# Mutating a nanobody against a Jiangella nuclear transport factor 2 family protein

Target sequence, possibly one domain of the protein: MRQPEPVTVPDPATVDGGDPTAVAVAALTAAYSFDTAHDASSADAMDRAQTWLAAPYDSSAYDLDGLRQDVERDWERWSQHQAFASINGIEPHTTDVDTPDTATRAERRFYVRMTPIGRDAWNGPLVEHQWFAFLERASAGDPWRVVGLQTPLAHR

Starting nanobody: QVQLQESGGGLVQAGDSLRLSCAASGRIDKLYSMGWFRQAPGKEREFVAASTVYTKYADSVKGRFTISRNNAKNTVYLQMNSLKPEDTAVYYCVASSIYVVNSDITPGNFDYWGQGTQVTVSS

Here is the predicted structure of the unmutated complex.
Amino acid sequence: MRQPEPVTVPDPATVDGGDPTAVAVAALTAAYSFDTAHDASSADAMDRAQTWLAAPYDSSAYDLDGLRQDVERDWERWSQHQAFASINGIEPHTTDVDTPDTATRAERRFYVRMTPIGRDAWNGPLVEHQWFAFLERASAGDPWRVVGLQTPLAHR
Amino acid sequence: QVQLQESGGGLVQAGDSLRLSCAASGRIDKLYSMGWFRQAPGKEREFVAASTVYTKYADSVKGRFTISRNNAKNTVYLQMNSLKPEDTAVYYCVASSIYVVNSDITPGNFDYWGQGTQVTVSS
């Protein structure tokens, strides 16, 4: 079995801005791209995600600052292991009550499981999140932006 | 409950091109990632290319192979240009019910596998 690898942040030029799912997945992938070997702090991953967000990542529209803070509390421990966040992928969370897309509004739901992986023998505990992503664009020809990201564990 | 059917394999000479196709059937509404692995005789299966929300290629094929996808038909294609004898392998179509975002894509990332199509590249 191969060792897990750090998350690859999508190149914005390769992400189809006309596909709200692609935009939401790119934003979450970038937001989870924590790597203490290369990042100065937990904020670097948020800066990488910012490209796909309509507002600053630390605005009330996003629970991303909560994710950042959870990782920041452990940053020193991760740094001792040169740890990075490992995720298998972004799992769609299908329900019977999903809101249909309009020309300018979309909603997506995802499940993310993340494990901190040291570049030594250390592994941190598995963390699981359910994300509700809300996307908007000005008109049908414009690129989508993430206008909201919510997780049930945001206020912990 | 998903079936993957490859086509387009064959015997060609070094420098030639081939185009592989893979059509998914069955319960296809949640195939969020599709791609290709290959297995040469005596070797482990290796990643070739994947289409998820973006494309990813193995270093050995980058610049020579192009993956493309028709989501409406749940079909993935592999255009293989400038073929070399070391590209000789059975090529497997793969699919997954998640968006695969790992930088090192492994067989375990994919739930569904085709039967494979042989590609043979002679000197």
């Amino acid at each position: 079995m191969r060792q897990p690898e750090p998350v690859t942040v999508p190149d914005p030029a390769t992400v189809d801005g006309g596909d709200p799912t692609a935009v939401a997945v790119a934003a979450l992938t970038a937001a989870y791209s924590f790597d203490t070997a290369h990042d100065a702090s937990s904020a670097d991953a948020m800066d990488r995600a910012q490209t796909w967000l309509a507002a600053p990542y630390d605005s009330s529209a996003y629970d991303l600052d909560g994710l950042r803070q959870d990782v920041e509390r452990d940053w020193e421990r991760w740094s001792q292991h040169q740890a990075f966040a490992s995720i298998n992928g972004i799992e769609p969370h299908t329900t019977d009550v999903d809101t249909p897309d309009t020309a300018t509004r979309a909603e997506r739901r995802f499940y993310v499981r993340m494990t901190p992986i040291g570049r030594d023998a250390w592994n941190g505990p598995l963390v699981e999140h359910q994300w509700f992503a809300f996307l908007e664009r000005a008109s049908a020809g414009d690129p989508w932006r993430v206008v909201g990201l919510q997780t049930p564990l945001a206020h912990r | 409950q998903v079936q993957l059917q490859e086509s387009g394999g064959g015997l060609v000479q070094a420098g030639d091109s081939l185009r592989l196709s893979c059509a998914a059937s069955g319960r296809i509404d949640k195939l969020y990632s599709m791609g290709w692995f290959r297995q040469a005789p005596g070797k482990e299966r290796e990643f070739v290319a994947a289409s998820t929300v973006y494309t990813k290629y193995a270093d050995s094929v980058k610049g020579r192979f192009t993956i493309s996808r028709n989501n409406a038909k749940n079909t993935v294609y592999l255009q293989m240009n400038s073929l070399k004898p070391e590209d000789t392998a059975v090529y497997y179509c793969v699919a997954s019910s998640i968006y695969v975002v790992n930088s090192d894509i492994t067989p375990g990332n994919f739930d569904y596998w085709g039967q494979g199509t042989q590609v043979t590249v002679s000197s």

The site spans the target's N-terminal loop, a helix carrying Ala22 and Val25, and a strand running through Ile87 to Pro92. The binder's CDR3 lies along the strand and loop, CDR2 meets the helix and target Pro10, and CDR1 sits near target Pro92 and Thr94. Numbering is sequential along each chain, not by an antibody scheme.

All structures and outcomes here are in silico predictions, with binding judged from a model's scoring of the interface. Each step is compared with the working design, the best so far.

## Step 1: p.Val53Ile, p.Tyr54Ser, p.Asp104Asn

Two CDR2 mutations and one in CDR3 are together predicted to impair binding. Originally, binder Val53 rests on target Ala22 and Val25, Tyr54 on Pro10, and Asp104 forms a salt bridge with Arg2. The variant has no reliable pose, so its contacts cannot explain the loss.

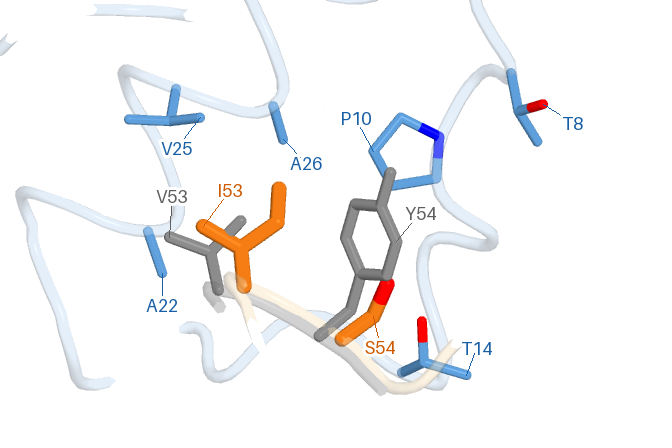
Binder p.Val53Ile and p.Tyr54Ser near target Pro10, Ala22 and Val25, with old side chains gray, new ones orange and target residues blue. Each close-up shows one of several predicted models, with close polar atoms joined by dashes; some don't hold up in repeat predictions, and the text doesn't count them.

## Step 2: p.Lys30Tyr, p.Tyr54Thr, p.Val101Leu

With one mutation in each CDR, the variant is inferior by the score. Binder Lys30 normally hydrogen-bonds to target Thr94, Tyr54 covers Pro10, and Val101 fits against Thr29, Ile87 and Gly89. Leucine might crowd that spot, but the model cannot place this variant with confidence.

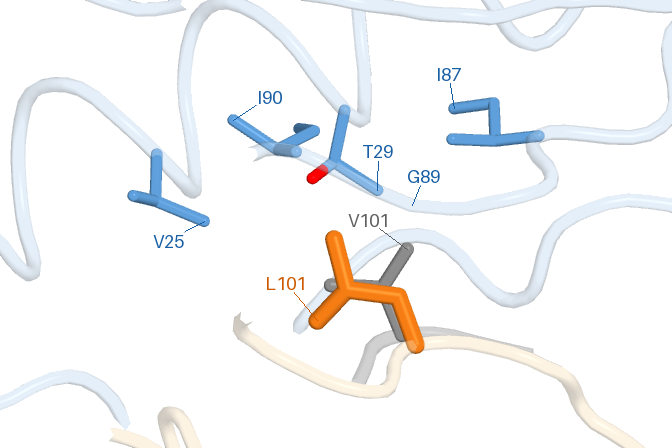
Binder p.Val101Leu near target Thr29, Ile87 and Gly89.

## Step 3: p.Tyr54Phe, p.Ser103Thr

These conservative mutations are predicted to be harmless, with no clear gain. Binder Phe54, lacking the hydroxyl, keeps target Pro10 and adds nonpolar contacts with Val15, Val25 and Ala26. Binder Thr103 retains the hydrogen bond to Pro6's backbone and adds bonds to Thr8. The extra contacts bring no evident benefit, and the starting design stays.

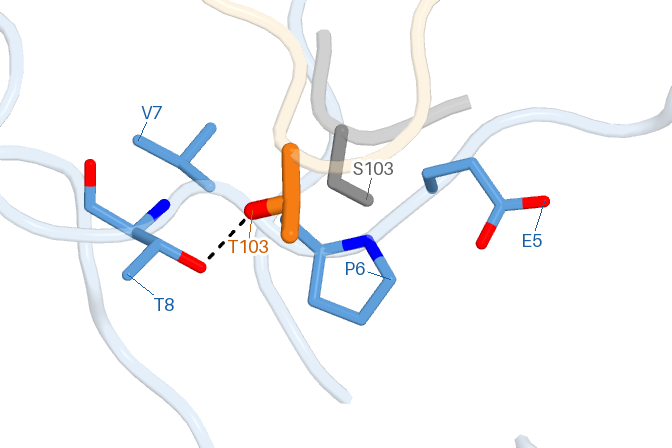
Binder p.Ser103Thr beside target Pro6, Val7 and Thr8.

## Step 4: p.Lys56Leu, p.Asp104Asn, p.Thr106Gln

This combination is predicted to improve binding. Binder Asn104 gives up aspartate's salt bridge with target Arg2 but also escapes the like charge of Glu5, and now brushes Pro4 and Ser86 to Asn88. Binder Gln106 touches Arg2 more lightly than threonine did, and Leu56 loses lysine's faint contact with Thr8.

Nearby, binder Asn102 moves its backbone-directed hydrogen bond from target Ile87 to Thr8, while Ser103 releases Pro6. Charge relief or this rearrangement may help, though no mutation is isolated. All three enter the working design.

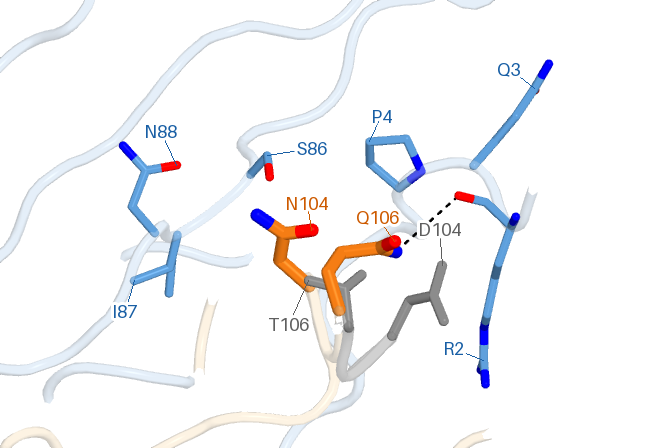
Binder p.Asp104Asn and p.Thr106Gln near target Arg2, Pro4 and Asn88, with the old binder laid onto the new pose.

## Step 5: p.Tyr54Lys, p.Tyr99Gln, p.Val101Leu

Replacing two tyrosines and a valine is predicted to be severely damaging, and no dependable pose emerges. Binder Tyr99 normally lies against target Thr21, Val25, Pro92 and Phe110, its backbone bonded to Ile90. Glutamine there, like lysine beside target Pro10, plausibly suits the largely nonpolar surface poorly. The leucine at binder 101 may contribute too.

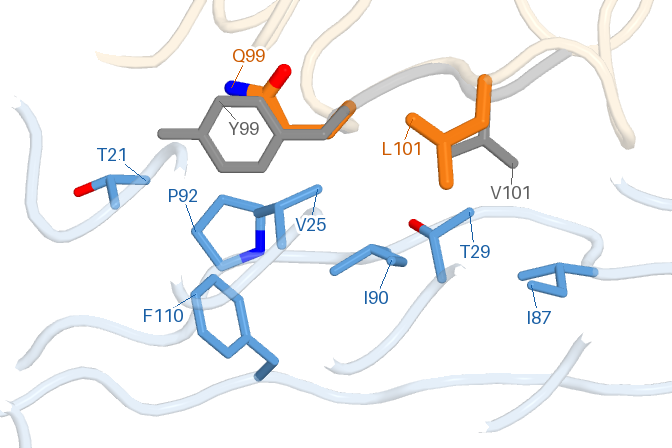
Binder p.Tyr99Gln and p.Val101Leu near target Val25, Ile90 and Pro92, with the variant laid onto the earlier pose.

## Step 6: p.Tyr54Phe, p.Leu56Lys

This CDR2 pair makes the nanobody less likely to bind, by the model. Binder Phe54 still covers target Pro10, and the restored Lys56 hydrogen-bonds to Thr8. CDR3 shifts: Val101 and Ser103 gain backbone bonds to the target's loop, but Asn102 loses Thr8's backbone and Tyr99 loses Phe110. Lysine may compete with Asn102 for target Thr8.

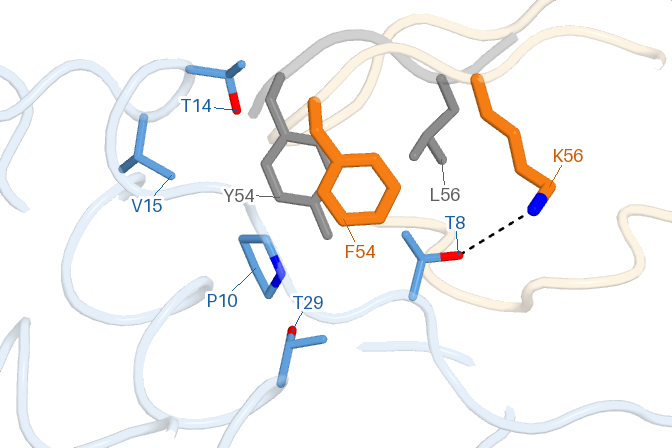
Binder p.Tyr54Phe and p.Leu56Lys near target Thr8 and Pro10.

## Step 7: p.Asn102Tyr, p.Ile105Tyr

Two new CDR3 tyrosines are predicted to be very harmful. Binder Asn102 bonds to both the backbone and side chain of target Thr8, whereas Tyr102 engages Ile87 and Asn88 instead. Neither residue at binder 105 makes steady contact. Losing the compact amide's hold on the N-terminal loop is a likely cause.

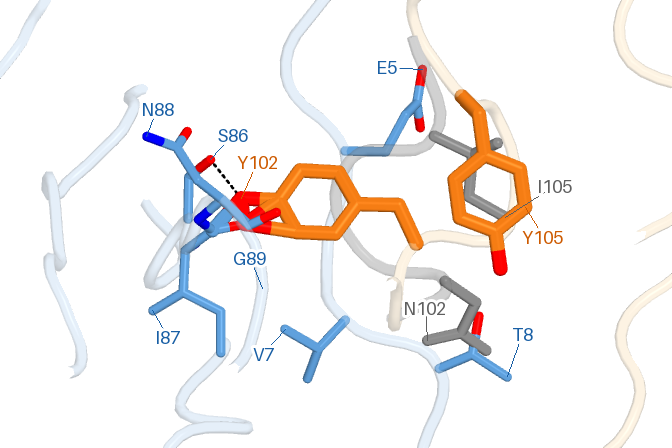
Binder p.Asn102Tyr and p.Ile105Tyr near target Thr8, Ile87 and Asn88.

## Step 8: p.Ile98Ser, p.Tyr99Ser, p.Val101Tyr

This CDR3 triple is far inferior by the score and cannot be positioned reliably. The serines remove the bulk that binder Ile98 sets against target Glu91 and Tyr99 against Val25 and Pro92. Meanwhile, a large ring replaces Val101 beside target Thr29, Ile87 and Ile90. Lost packing and crowding could both matter.

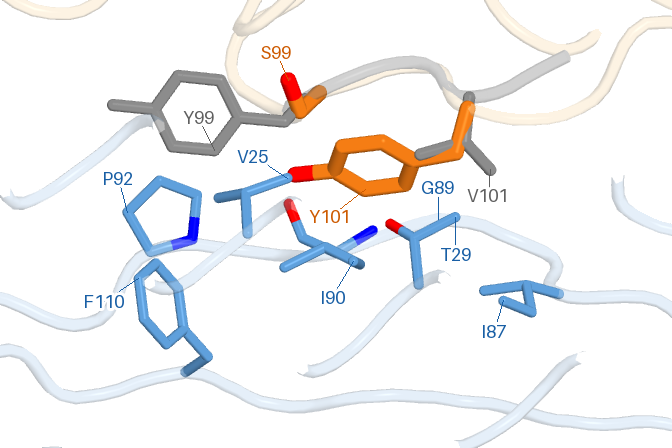
Binder p.Val101Tyr and p.Tyr99Ser near target Thr29, Ile87 and Pro92, with the variant laid onto the earlier pose.

## Step 9: p.Asn102Ser, p.Asn104Asp, p.Gln106Thr

One new serine and two reversions are predicted to impair binding greatly. Binder Ser102 still hydrogen-bonds to target Thr8 and adds Pro6's backbone, but loses asparagine's packing. Binder Asp104 rests on target Asn88 without regaining its salt bridge, and Thr106 only grazes Arg2. An unpaired charge may be costly, as may the lost contacts of binder Tyr99 with Phe110 and Val101 with Thr29.

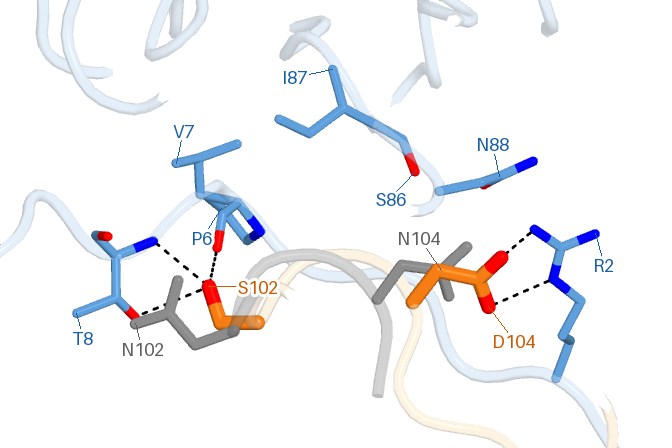
Binder p.Asn102Ser and p.Asn104Asp near target Pro6, Thr8 and Asn88.

## Step 10: p.Tyr99Ser, p.Asn109Thr

With these CDR3 mutations the nanobody is much less likely to bind, by the model, and its pose is uncertain. Binder Asn109 hardly reaches target Asn88, so suspicion falls on position 99, where serine cannot span the surface from target Val25 to Pro92.

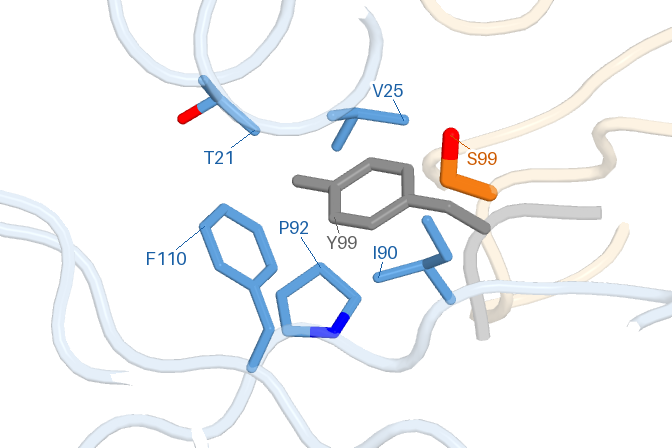
Binder p.Tyr99Ser near target Val25, Pro92 and Phe110.

## Step 11: p.Tyr54Leu, p.Tyr99Val, p.Asn102His

The three mutations are predicted to be highly damaging, leaving no trustworthy pose. They alter the binder's contacts with target Pro10, the Val25 and Pro92 patch, and Thr8, respectively. Valine is nonpolar but perhaps too short to replace Tyr99, and histidine may not reproduce Asn102's bonds.

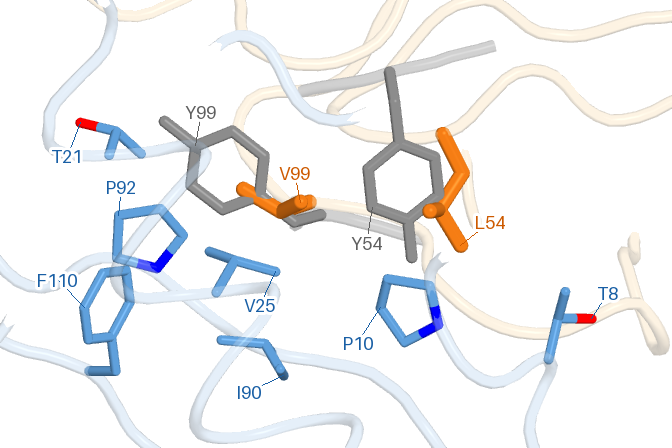
Binder p.Tyr99Val and p.Tyr54Leu near target Pro10, Val25 and Pro92.

## Step 12: p.Tyr54Phe, p.Ser97Tyr, p.Tyr99Leu

This set is predicted to be harmful. Binder Leu99 keeps the backbone bond to target Ile90 and packs against Pro92 and Phe110, but loses Thr21 and Val25. Binder Phe54 spreads onto the helix, Lys30 regains its bond to Thr94, and Tyr97 skims Pro92 as serine did. Leucine seems only a partial substitute for tyrosine's reach.

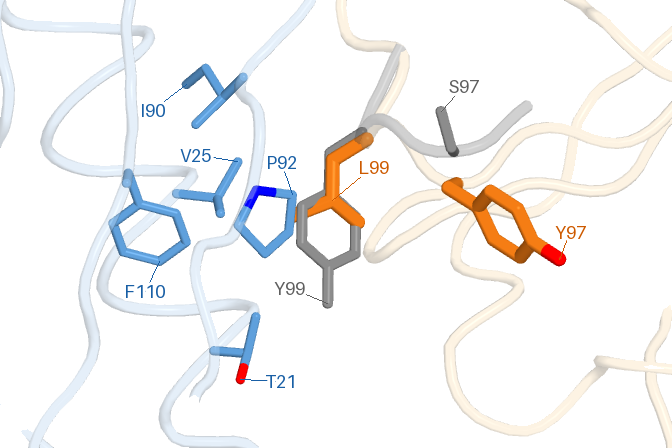
Binder p.Tyr99Leu and p.Ser97Tyr near target Thr21, Val25 and Pro92.

## Step 13: p.Val53Ile, p.Tyr54Ser

These CDR2 mutations are predicted to be strongly advantageous, and both join the working design. Binder Ile53 keeps target Ala22 and Val25, leaves Thr21, and reaches Pro10 and Ala26, while Ser54 makes no lasting contact. Removing the ring may let the longer isoleucine fill this nonpolar patch.

Elsewhere, binder Phe47 meets target Arg2, and Asn102 and Ser103 gain hydrogen bonds to Pro6 and Ser86, although Tyr99 leaves Phe110 and Val101 leaves Thr29. The same pair fared poorly in step 1, also with Asn104 but without Leu56 and Gln106, so its benefit appears to depend on context.

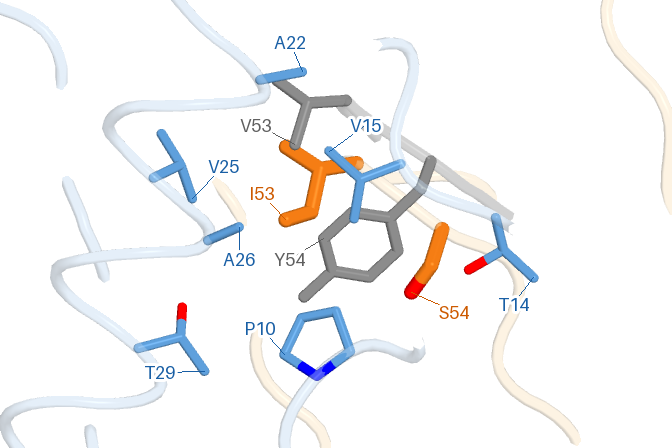
Binder p.Val53Ile and p.Tyr54Ser near target Pro10, Ala22, Val25 and Ala26.

## Step 14: p.Ile98Phe, p.Asn102Thr, p.Pro107Thr

These CDR3 mutations are predicted to impair binding sharply. Binder Ile98 normally leans on target Glu91, and Asn102 now grips Pro6 to Thr8. Binder Pro107 has no steady contact but may shape CDR3. Without a credible pose, the cause stays unresolved.

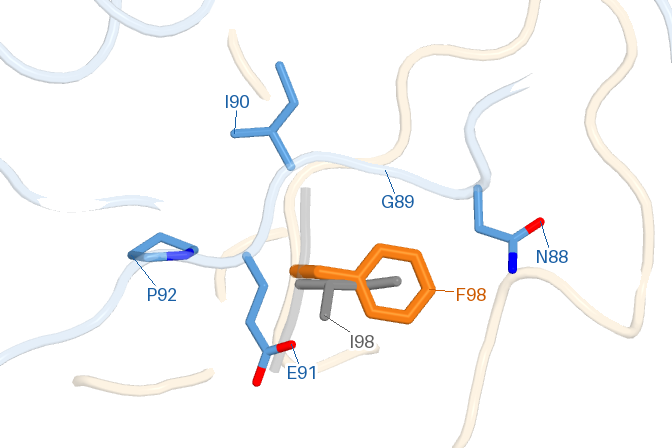
Binder p.Ile98Phe near target Asn88, Glu91 and Pro92.

## Step 15: p.Lys30Ala, p.Tyr32Trp, p.Val101Gln

Two CDR1 mutations and one in CDR3 leave the variant far inferior by the score, with its placement unclear. Binder Lys30 only brushes target Thr94, while Tyr32 rests on Pro92 and Val101 on Ile87 and Ile90. Tryptophan may be too bulky, and glutamine too long and polar beside two isoleucines.

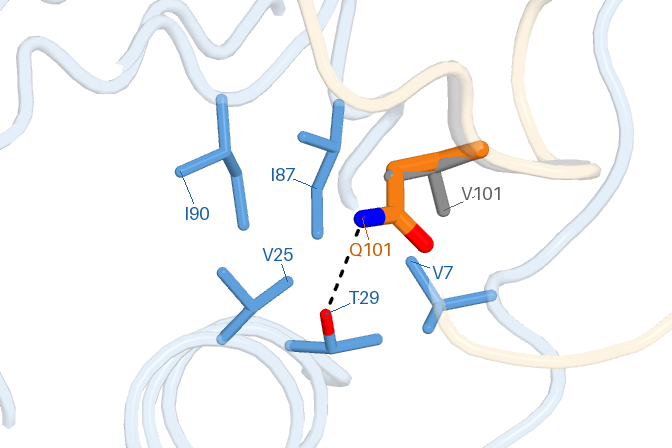
Binder p.Val101Gln near target Ile87 and Ile90.

## Step 16: p.Thr52Val, p.Thr55Ser, p.Gly108Ser

These small mutations in CDR2 and CDR3 are predicted to be helpful, and all are kept. None of the positions steadily touches the target before or after, though binder Val101 gains contact with target Val7. The contacts do not really explain the gain; an effect on loop shape is possible.

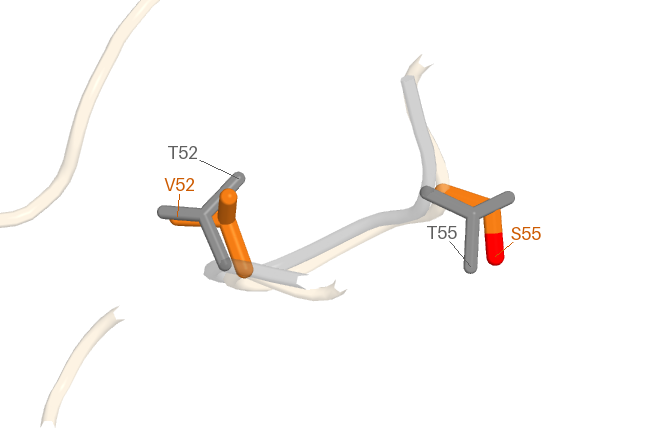
Binder p.Thr52Val and p.Thr55Ser, with no target residue close enough to draw.

## The final design

The best design overall combines steps 4, 13 and 16: QVQLQESGGGLVQAGDSLRLSCAASGRIDKLYSMGWFRQAPGKEREFVAASVISSLYADSVKGRFTISRNNAKNTVYLQMNSLKPEDTAVYYCVASSIYVVNSNIQPSNFDYWGQGTQVTVSS

It has a confidently modelled interface and is predicted to bind far better than the starting nanobody.

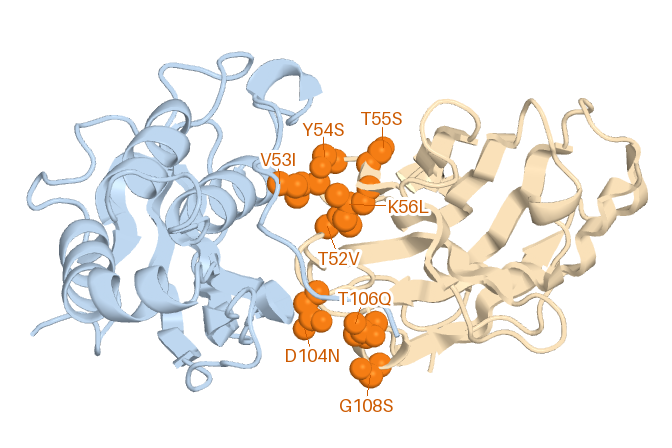
The final complex, with the target pale blue, the binder pale orange and mutated side chains as orange spheres.

## What this target wants

The predictions favor a CDR3 anchored at three positions. Binder Tyr99 lays a large ring across target Thr21, Val25 and Pro92 while its backbone bonds to Ile90. Val101 sets a small nonpolar side chain against target Val7, Ile87 and Ile90, and Asn102 offers a compact amide to the loop from Glu5 to Thr8. Every variant altering these positions fares worse, though always alongside other mutations.

Around them, the model favors a hydrophobic Ile53 on target Pro10 and the helix, paired with a small Ser54, in a background of Leu56, Asn104 and Gln106. Binder Tyr32, Ile98 and Ser103 add contacts along the strand, and framework Glu44 and Phe47 meet the target's N-terminus.

The predictions argue against shrinking binder 99, enlarging 101, replacing the amide at 102, or restoring charge at 56 or 104. Extra contacts alone do not reliably improve predicted binding, and a mutation's value can change with the residues around it.